# Side-chain changes in a nanobody designed against a Bdellovibrio iron-sulfur protein

The target was a 2Fe-2S iron-sulfur cluster binding domain-containing protein from Bdellovibrio, possibly a single domain of it.

Target sequence: MKVCYILNGQKTEVQAEEGHTLLDTALIAKIPAPYSCMEGSCGSCEAVIEEGRTSEDQENTQIVRTCQALPKSEFVVVNYDKGLQKKICI

Starting nanobody, numbered sequentially along the chain: QVQLQESGGGLVQAGGSLRLSCAASGYTGSILQHGWYRQAPGKEREFVAAIYSNGYAAYADSVKGRFTISRDNAKNTVYLQMNSLKPEDTAVYYCAARLDGRTSFQYWGQGTQVTVSS

A model of the two together, with the target as the first chain:
Amino acid sequence: MKVCYILNGQKTEVQAEEGHTLLDTALIAKIPAPYSCMEGSCGSCEAVIEEGRTSEDQENTQIVRTCQALPKSEFVVVNYDKGLQKKICI
Amino acid sequence: QVQLQESGGGLVQAGGSLRLSCAASGYTGSILQHGWYRQAPGKEREFVAAIYSNGYAAYADSVKGRFTISRDNAKNTVYLQMNSLKPEDTAVYYCAARLDGRTSFQYWGQGTQVTVSS
């Protein structure tokens, strides 16, 4: 089971363990994924799931809280550059 | 059934240091992550630091460079070294543990008070 992380324009593929959240897998691999509360009560760990399935998938959005989401397909693409937690200069 | 006991809190002047300890007992499975949270009166509990079973440590931005989380597996003890303490660090500090396969911390200590005077 593999996860591809997109962060700051960089793509990194990581071997994921089923018991680890998308955020856990990123941090263990030293990818500087965003977080704040570490318990799912904030939006800092949000990302867009561009491919694959997670335990936190919702019908009307591709956005999941990666601190709460487990990978549920053989390949998952997690885009932190499109997450709500990213500051965007408008 | 994991039981966590914090110690090492106290009163310290700004700029000083403290080391908190969290002794863990009653393990029946693999701990993925230990963490420290803190709560000041009238404020929400906030994340401070966490350490994964492989040794990777994560920190809140407000404590990066000042606090260090570490683990002694032989003693089943997690430490929080707090340097360059500020009055804003005043809070009750809670140790927490998250088992492998869980998405949140299941086990919490009773807390230890840290007070930083100006």
């Amino acid at each position: 089971m593999k996860v591809c992380y997109i962060l700051n324009g960089q793509k990194t593929e990581v071997q994921a363990e089923e018991g680890h959240t998308l955020l856990d897998t990123a941090l263990i691999a030293k990818i500087p994924a965003p977080y704040s509360c570490m318990e799912g009560s904030c939006g800092s760990c949000e990302a867009v799931i561009e491919e694959g399935r997670t335990s936190e998938d919702q019908e009307n959005t591709q956005i999941v809280r990666t601190c709460q989401a487990l990978p549920k397909s053989e390949f998952v693409v997690v885009n932190y550059d499109k997450g709500l937690q990213k500051k965007i200069c408008i | 059934q994991v039981q966590l006991q914090e110690s090492g809190g106290g009163l310290v002047q700004a700029g000083g240091s403290l080391r908190l300890s969290c002794a863990a007992s009653g393990y029946t499975g693999s701990i993925l992550q230990h963490g420290w949270y803190r709560q000041a009166p009238g404020k929400e509990r906030e994340f401070v630091a966490a350490i994964y079973s492989n040794g990777y440590a994560a920190y809140a931005d407000s404590v990066k460079g000042r606090f260090t989380i570490s683990r002694d597996n032989a003693k089943n003890t997690v430490y929080l070294q707090m340097n360059s303490l500020k009055p804003e660090d005043t809070a009750v500090y809670y140790c927490a543990a998250r088992l492998d396969g869980r998405t949140s911390f299941q086990y919490w200590g009773q807390g230890t008070q840290v007070t930083v005077s100006s």

All structures and binding outcomes here are computed predictions, with no measurements behind them.

Step 1. Y52N+A58V changed the binder's CDR2. Tyr52 had hydrogen-bonded to target Asp24 and lain against Asp24, Leu27 and Ile28 on a helix, while Ala58 had touched target Tyr35. The pair was predicted to diminish binding and was dropped. No reliable pose emerged. Asparagine can form hydrogen bonds, but it probably lacked the reach and broad face of the tyrosine ring.

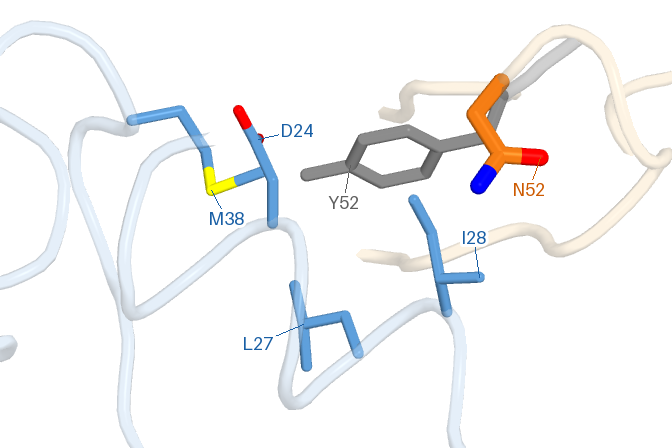
Y52N laid onto the earlier design's pose near target Asp24, Leu27 and Ile28, with the old side chain gray, the new one orange and target residues blue. Only one of the repeated predictions is pictured each time, with dashes for its possible hydrogen bonds; the description keeps to bonds found in a majority of the models.

Step 2. Y52H+G101T replaced the same tyrosine along with CDR3 Gly101, which had grazed target Gly19. The modelled interface deteriorated relative to the starting design, and the binder's placement became uncertain. Histidine may have been too short to reach target Asp24, or threonine may have restricted a loop that relied on glycine's flexibility.

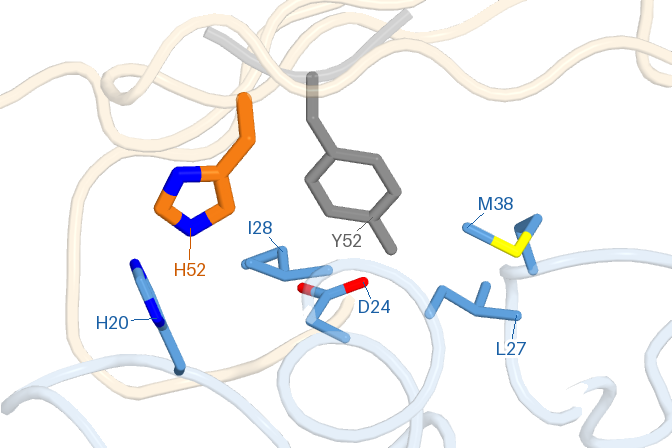
Y52H with target His20, Asp24, Leu27 and Ile28.

Step 3. A58V alone enlarged the binder alanine that rested on target Tyr35. Predicted binding was essentially unchanged, so the starting design was retained. Val58 kept that contact and also reached target Leu27. Its tolerance here pointed to Y52N as the likelier cause of the loss in step 1.

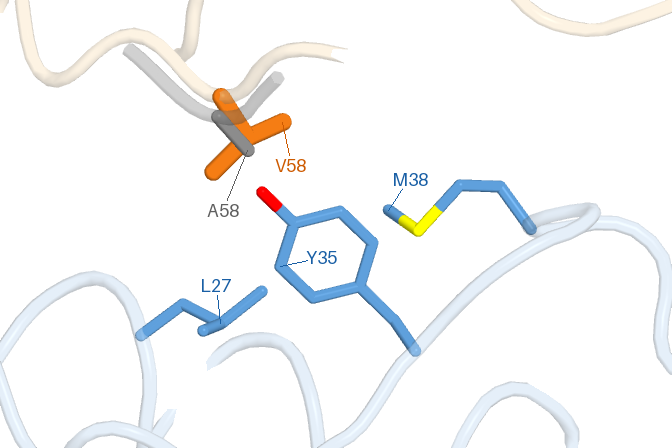
A58V with target Leu27, Tyr35 and Met38.

Step 4. L32Y changed a CDR1 leucine that had packed against target His20. The change was computed to be about neutral and was not kept. Tyr32 stayed on His20 and extended to target Asp24 and Ile28, so the site had room for a ring, although the wider contact brought no evident benefit.

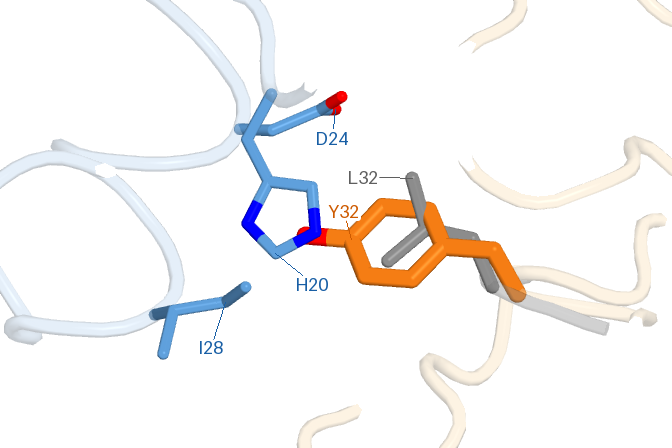
L32Y with target His20, Asp24 and Ile28.

Step 5. L32N+Y52E put polar side chains in place of the binder's leucine on target His20 and its tyrosine on the target helix. This variant was a poorer predicted binder than the starting design and had no dependable pose. Glu52 would have brought negative charge toward target Asp24, and both changes removed nonpolar surface, so either could have been responsible.

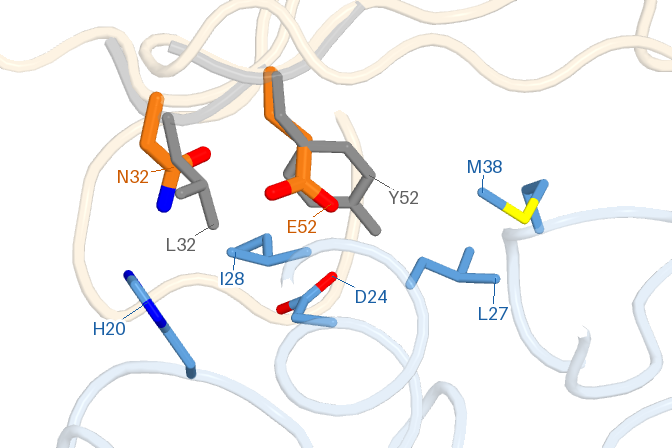
Y52E and L32N laid onto the earlier design's pose, with target His20, Asp24, Leu27 and Ile28.

Step 6. L32K+Y56H altered the binder leucine beside target His20 and CDR2 Tyr56, which had lain against target Leu27 and Lys30. The combination was computed to be unfavorable and was discarded. The model could not place it with confidence. A charged lysine may have suited position 32 badly, although the smaller, more polar ring at 56 could also have contributed.

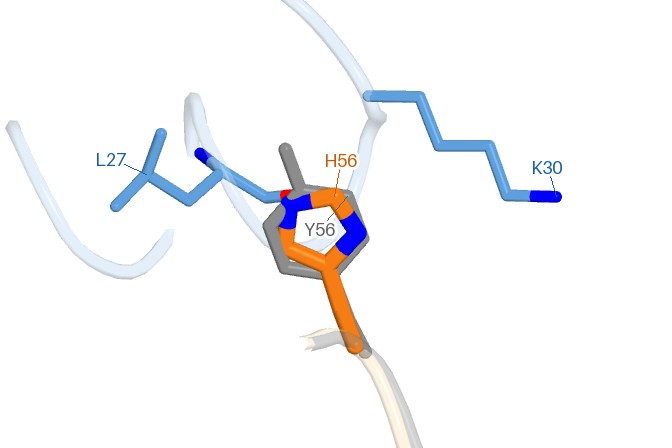
Y56H with target Leu27 and Lys30.

Step 7. Y59L+R98H changed CDR2 Tyr59, whose backbone had hydrogen-bonded to target Tyr35, and CDR3 Arg98, which had formed a salt bridge with target Asp24. Predicted binding diminished, leaving the starting design ahead. No clear pose was obtained. Leucine could in principle keep a backbone bond, whereas the shorter, mostly neutral histidine could hardly reproduce the salt bridge, making R98H the more plausible cause.

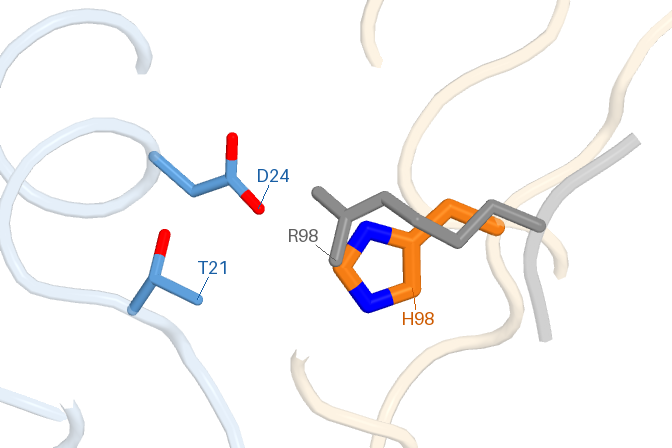
R98H with target Thr21 and Asp24.

Step 8. L32N+R98Y replaced the binder leucine against target His20 and the arginine paired with target Asp24. The modelled interface deteriorated, and neither change was kept. The binding arrangement was unresolved. Tyrosine offered no positive charge to Asp24, but the simultaneous loss of Leu32 prevented assigning the result to either position.

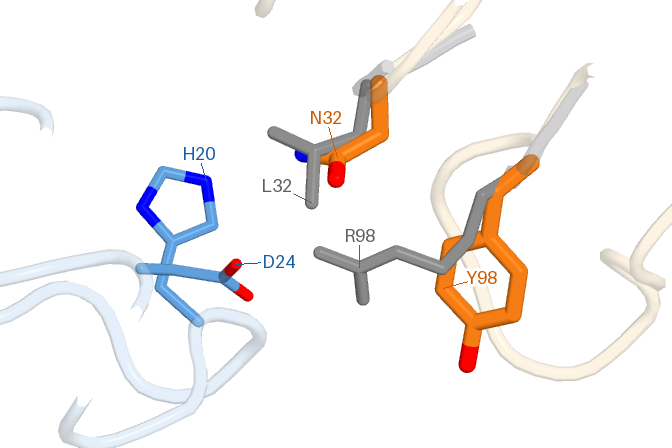
L32N and R98Y laid onto the earlier design's pose, with target His20 and Asp24.

Step 9. L32D alone exchanged the binder's leucine on target His20 for an acid. It was a poorer predicted binder than the starting design, which remained in place. No trustworthy pose was found. Aspartate removed nonpolar surface and would have put like charge near target Asp24. Together with the tolerated tyrosine and the variants carrying asparagine or lysine, this suggested a preference for a large, uncharged side chain.

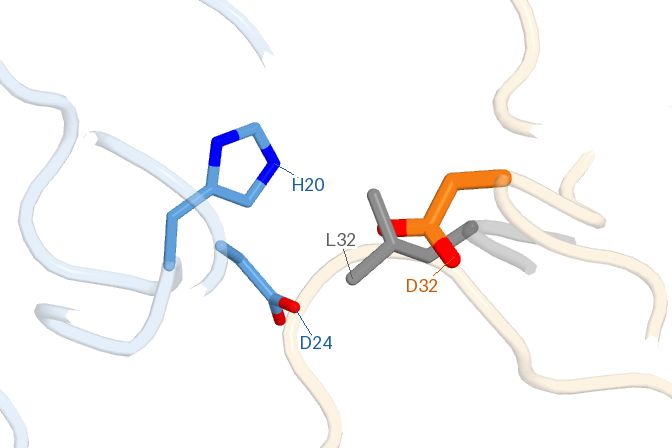
L32D with target His20 and Asp24.

Step 10. N54T+D100E changed residues at the margins of the interface. CDR2 Asn54 had only brushed target Ile28, and CDR3 Asp100 had made marginal contact with target Gly19 and His20. The pair was predicted to boost binding and became the best design so far. Thr54 packed against Ile28, plausibly through its methyl group, and the longer Glu100 hydrogen-bonded to His20. These gains apparently outweighed the approach of Glu100 to the like charge of target Glu17, though their separate shares were unknown.

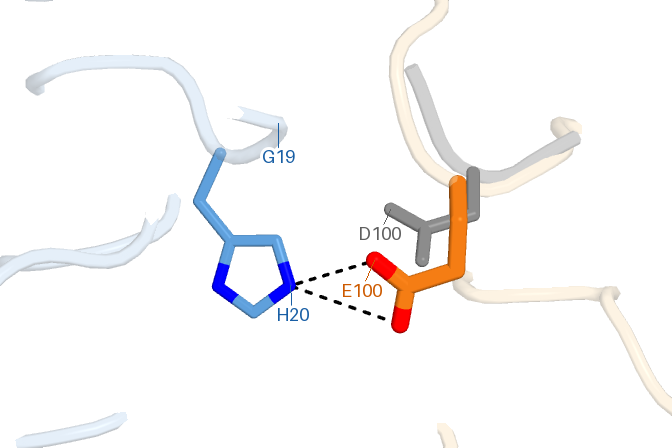
D100E with target Gly19 and His20.

Step 11. Y52F+A58L removed the binder hydroxyl that bonded to target Asp24 and enlarged the alanine on target Tyr35. Against the step 10 design, the pair was computed to be unfavorable and was dropped. Phe52 still touched target Asp24 and Ile28 but lost the hydrogen bond and the Leu27 contact, while Leu58 reached target Leu27, Tyr35 and Met38. Binder Thr54 parted from target Ile28, Tyr56 from target Lys30, and Glu100 from target Glu17. Either the missing hydroxyl or the bulkier leucine may have shifted the fit.

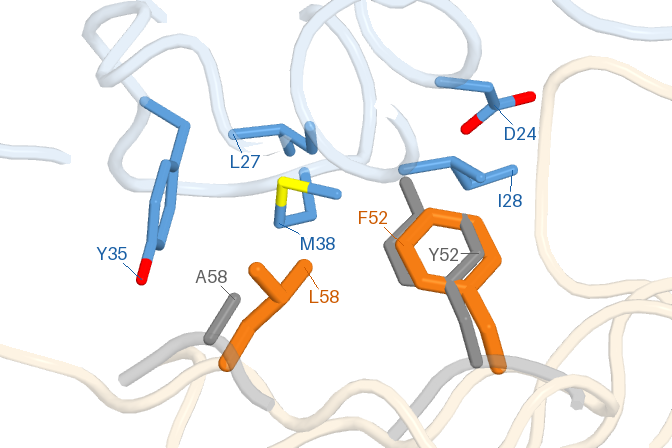
Y52F and A58L with target Asp24, Leu27, Ile28, Tyr35 and Met38.

Step 12. Y56L+T103V changed the binder tyrosine on target Leu27 and Lys30 together with CDR3 Thr103. In the step 10 design, this threonine had packed against target Thr21, Gln68 and Leu70 and made a backbone hydrogen bond to Gln68. The modelled interface held about level, and neither change was carried forward. Val103, similar in shape to threonine, preserved those contacts. Leu56 kept the tyrosine's partners and added target Ile28, while binder Thr54 lost its hold on that residue, possibly an even trade.

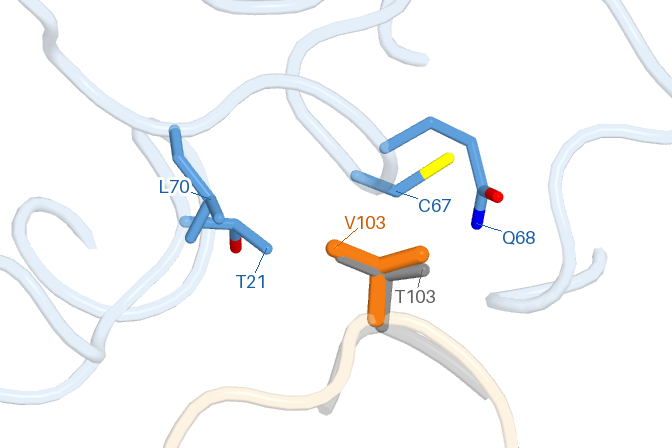
T103V with target Thr21, Cys67, Gln68 and Leu70.

Step 13. Y56V+A58V placed valines at the binder positions that had touched target Leu27 and Lys30 (Tyr56) and target Tyr35 (Ala58). The modelled interface improved, and this became the best design so far. Val56 gave up the tyrosine's contacts and settled against target Ile28, while Val58 covered Leu27 and Tyr35. The compact side chains may have fitted this hydrophobic patch better together. A58V alone had been neutral, but in a different background, so the gain could not be firmly assigned to Y56V.

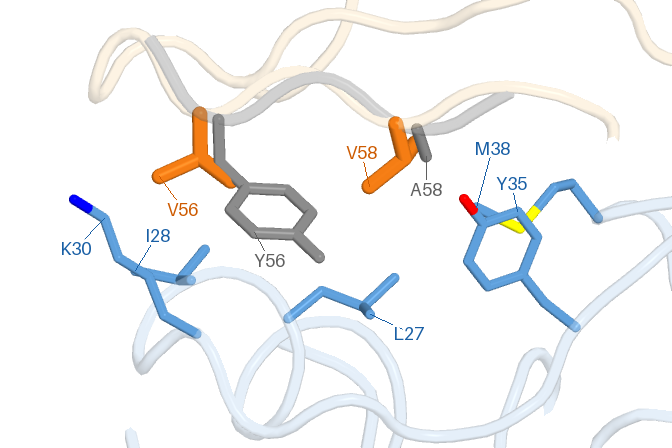
Y56V and A58V with target Leu27, Ile28, Lys30, Tyr35 and Met38.

Step 14. V58I+R102F enlarged the binder valine on target Leu27 and Tyr35 and replaced CDR3 Arg102, which had scarcely met target Gly19. The variant was a comparable predicted binder, so the step 13 design stood. Ile58 additionally reached target Met38, and Phe102 remained as peripheral as the arginine. Extra bulk at 58 seemed to be accommodated without adding much.

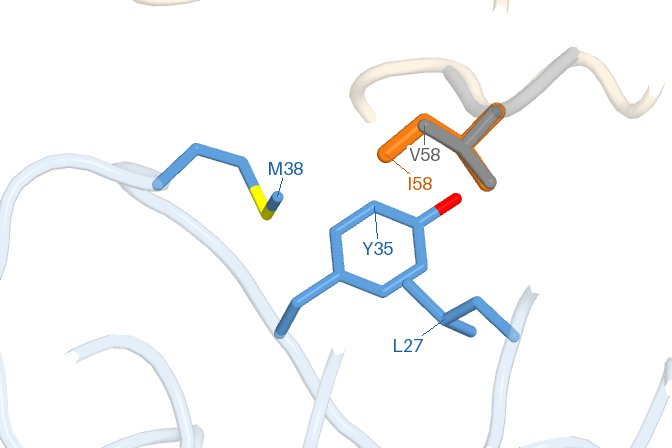
V58I with target Leu27, Tyr35 and Met38.

Step 15. Y52I+T103N replaced the binder tyrosine on target Asp24, Leu27 and Ile28 and the threonine on target Thr21 and Gln68. In the step 13 design, Thr103 had bonded to Gln68 through both backbone and side chain. The pair was predicted to diminish binding sharply and was discarded. No credible pose remained. Isoleucine lacked both ring and hydroxyl, and asparagine lacked the branched shape shared by threonine and valine, so both sites may have been weakened at once.

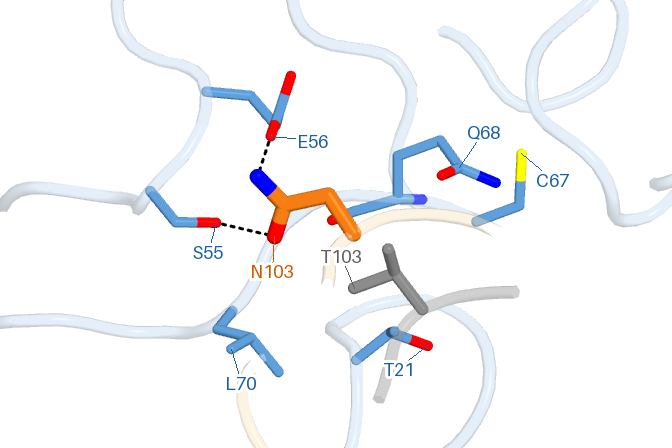
T103N with target Thr21, Cys67, Gln68 and Leu70.

Step 16. Q33L changed a CDR1 glutamine that had lain at the edge of contact with target Met38. It was computed to be favorable relative to the step 13 design and was kept. Leu33 still only skimmed Met38, and binder Thr103 lost its packing against target Thr21, so the contacts did not explain the gain. A nonpolar side chain may simply have suited the methionine's surroundings better.

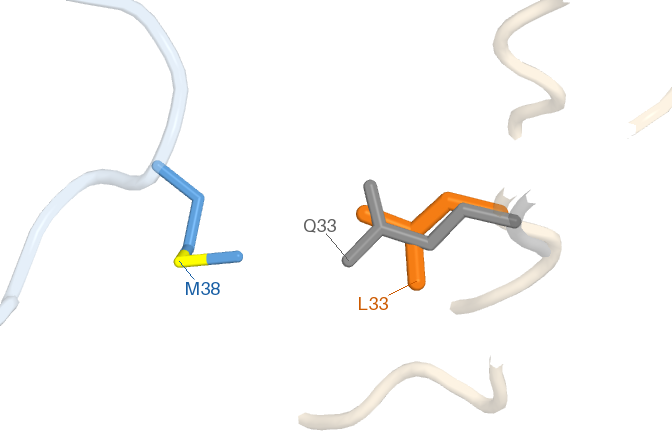
Q33L with target Met38.

The best design overall came from step 16 and carried Q33L+N54T+Y56V+A58V+D100E. It was a far better predicted binder than the starting nanobody, although confidence in its modelled interface was only moderate.

Final sequence: QVQLQESGGGLVQAGGSLRLSCAASGYTGSILLHGWYRQAPGKEREFVAAIYSTGVAVYADSVKGRFTISRDNAKNTVYLQMNSLKPEDTAVYYCAARLEGRTSFQYWGQGTQVTVSS

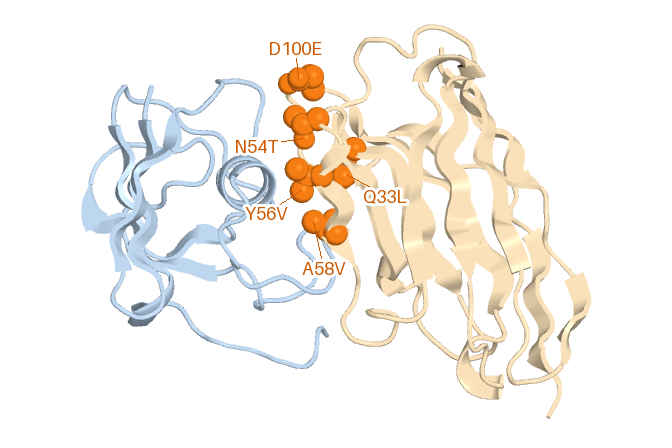
The final complex, with the target pale blue, the binder pale orange and side chains that differ from the start shown as orange spheres.

The predictions favored a binder that met target Asp24 with a hydrogen bond from Tyr52 and a salt bridge from Arg98, with the tyrosine ring also covering target Leu27 and Ile28. Every variant that replaced either residue fared worse, though each also carried another change. Around them, the predictions favored compact branched side chains: Thr54 and Val56 against target Ile28, and Val58 between target Leu27 and Tyr35. In CDR1, they favored leucine at 33, near target Met38, and leucine or tyrosine at 32, against target His20.

In the final model's CDR3, Glu100 bonded to target His20 despite nearby Glu17, Gly101 made a backbone-to-backbone bond with target Gly19, and Thr103 held target Gln68, a position where valine also appeared acceptable. The binder's Tyr59 backbone bonded to target Tyr35. Framework residues, never varied, completed the interface: Phe47 lay on target Tyr35, Cys37 and Met38, Tyr37 bonded to the backbone of target Cys37, and Arg45 paired with target Glu39.

The predictions argued against aspartate at binder position 32 and, less directly, against asparagine or lysine there or the loss of either partner of target Asp24. Larger side chains that merely widened the contact at binder positions 32 and 58 brought no predicted advantage.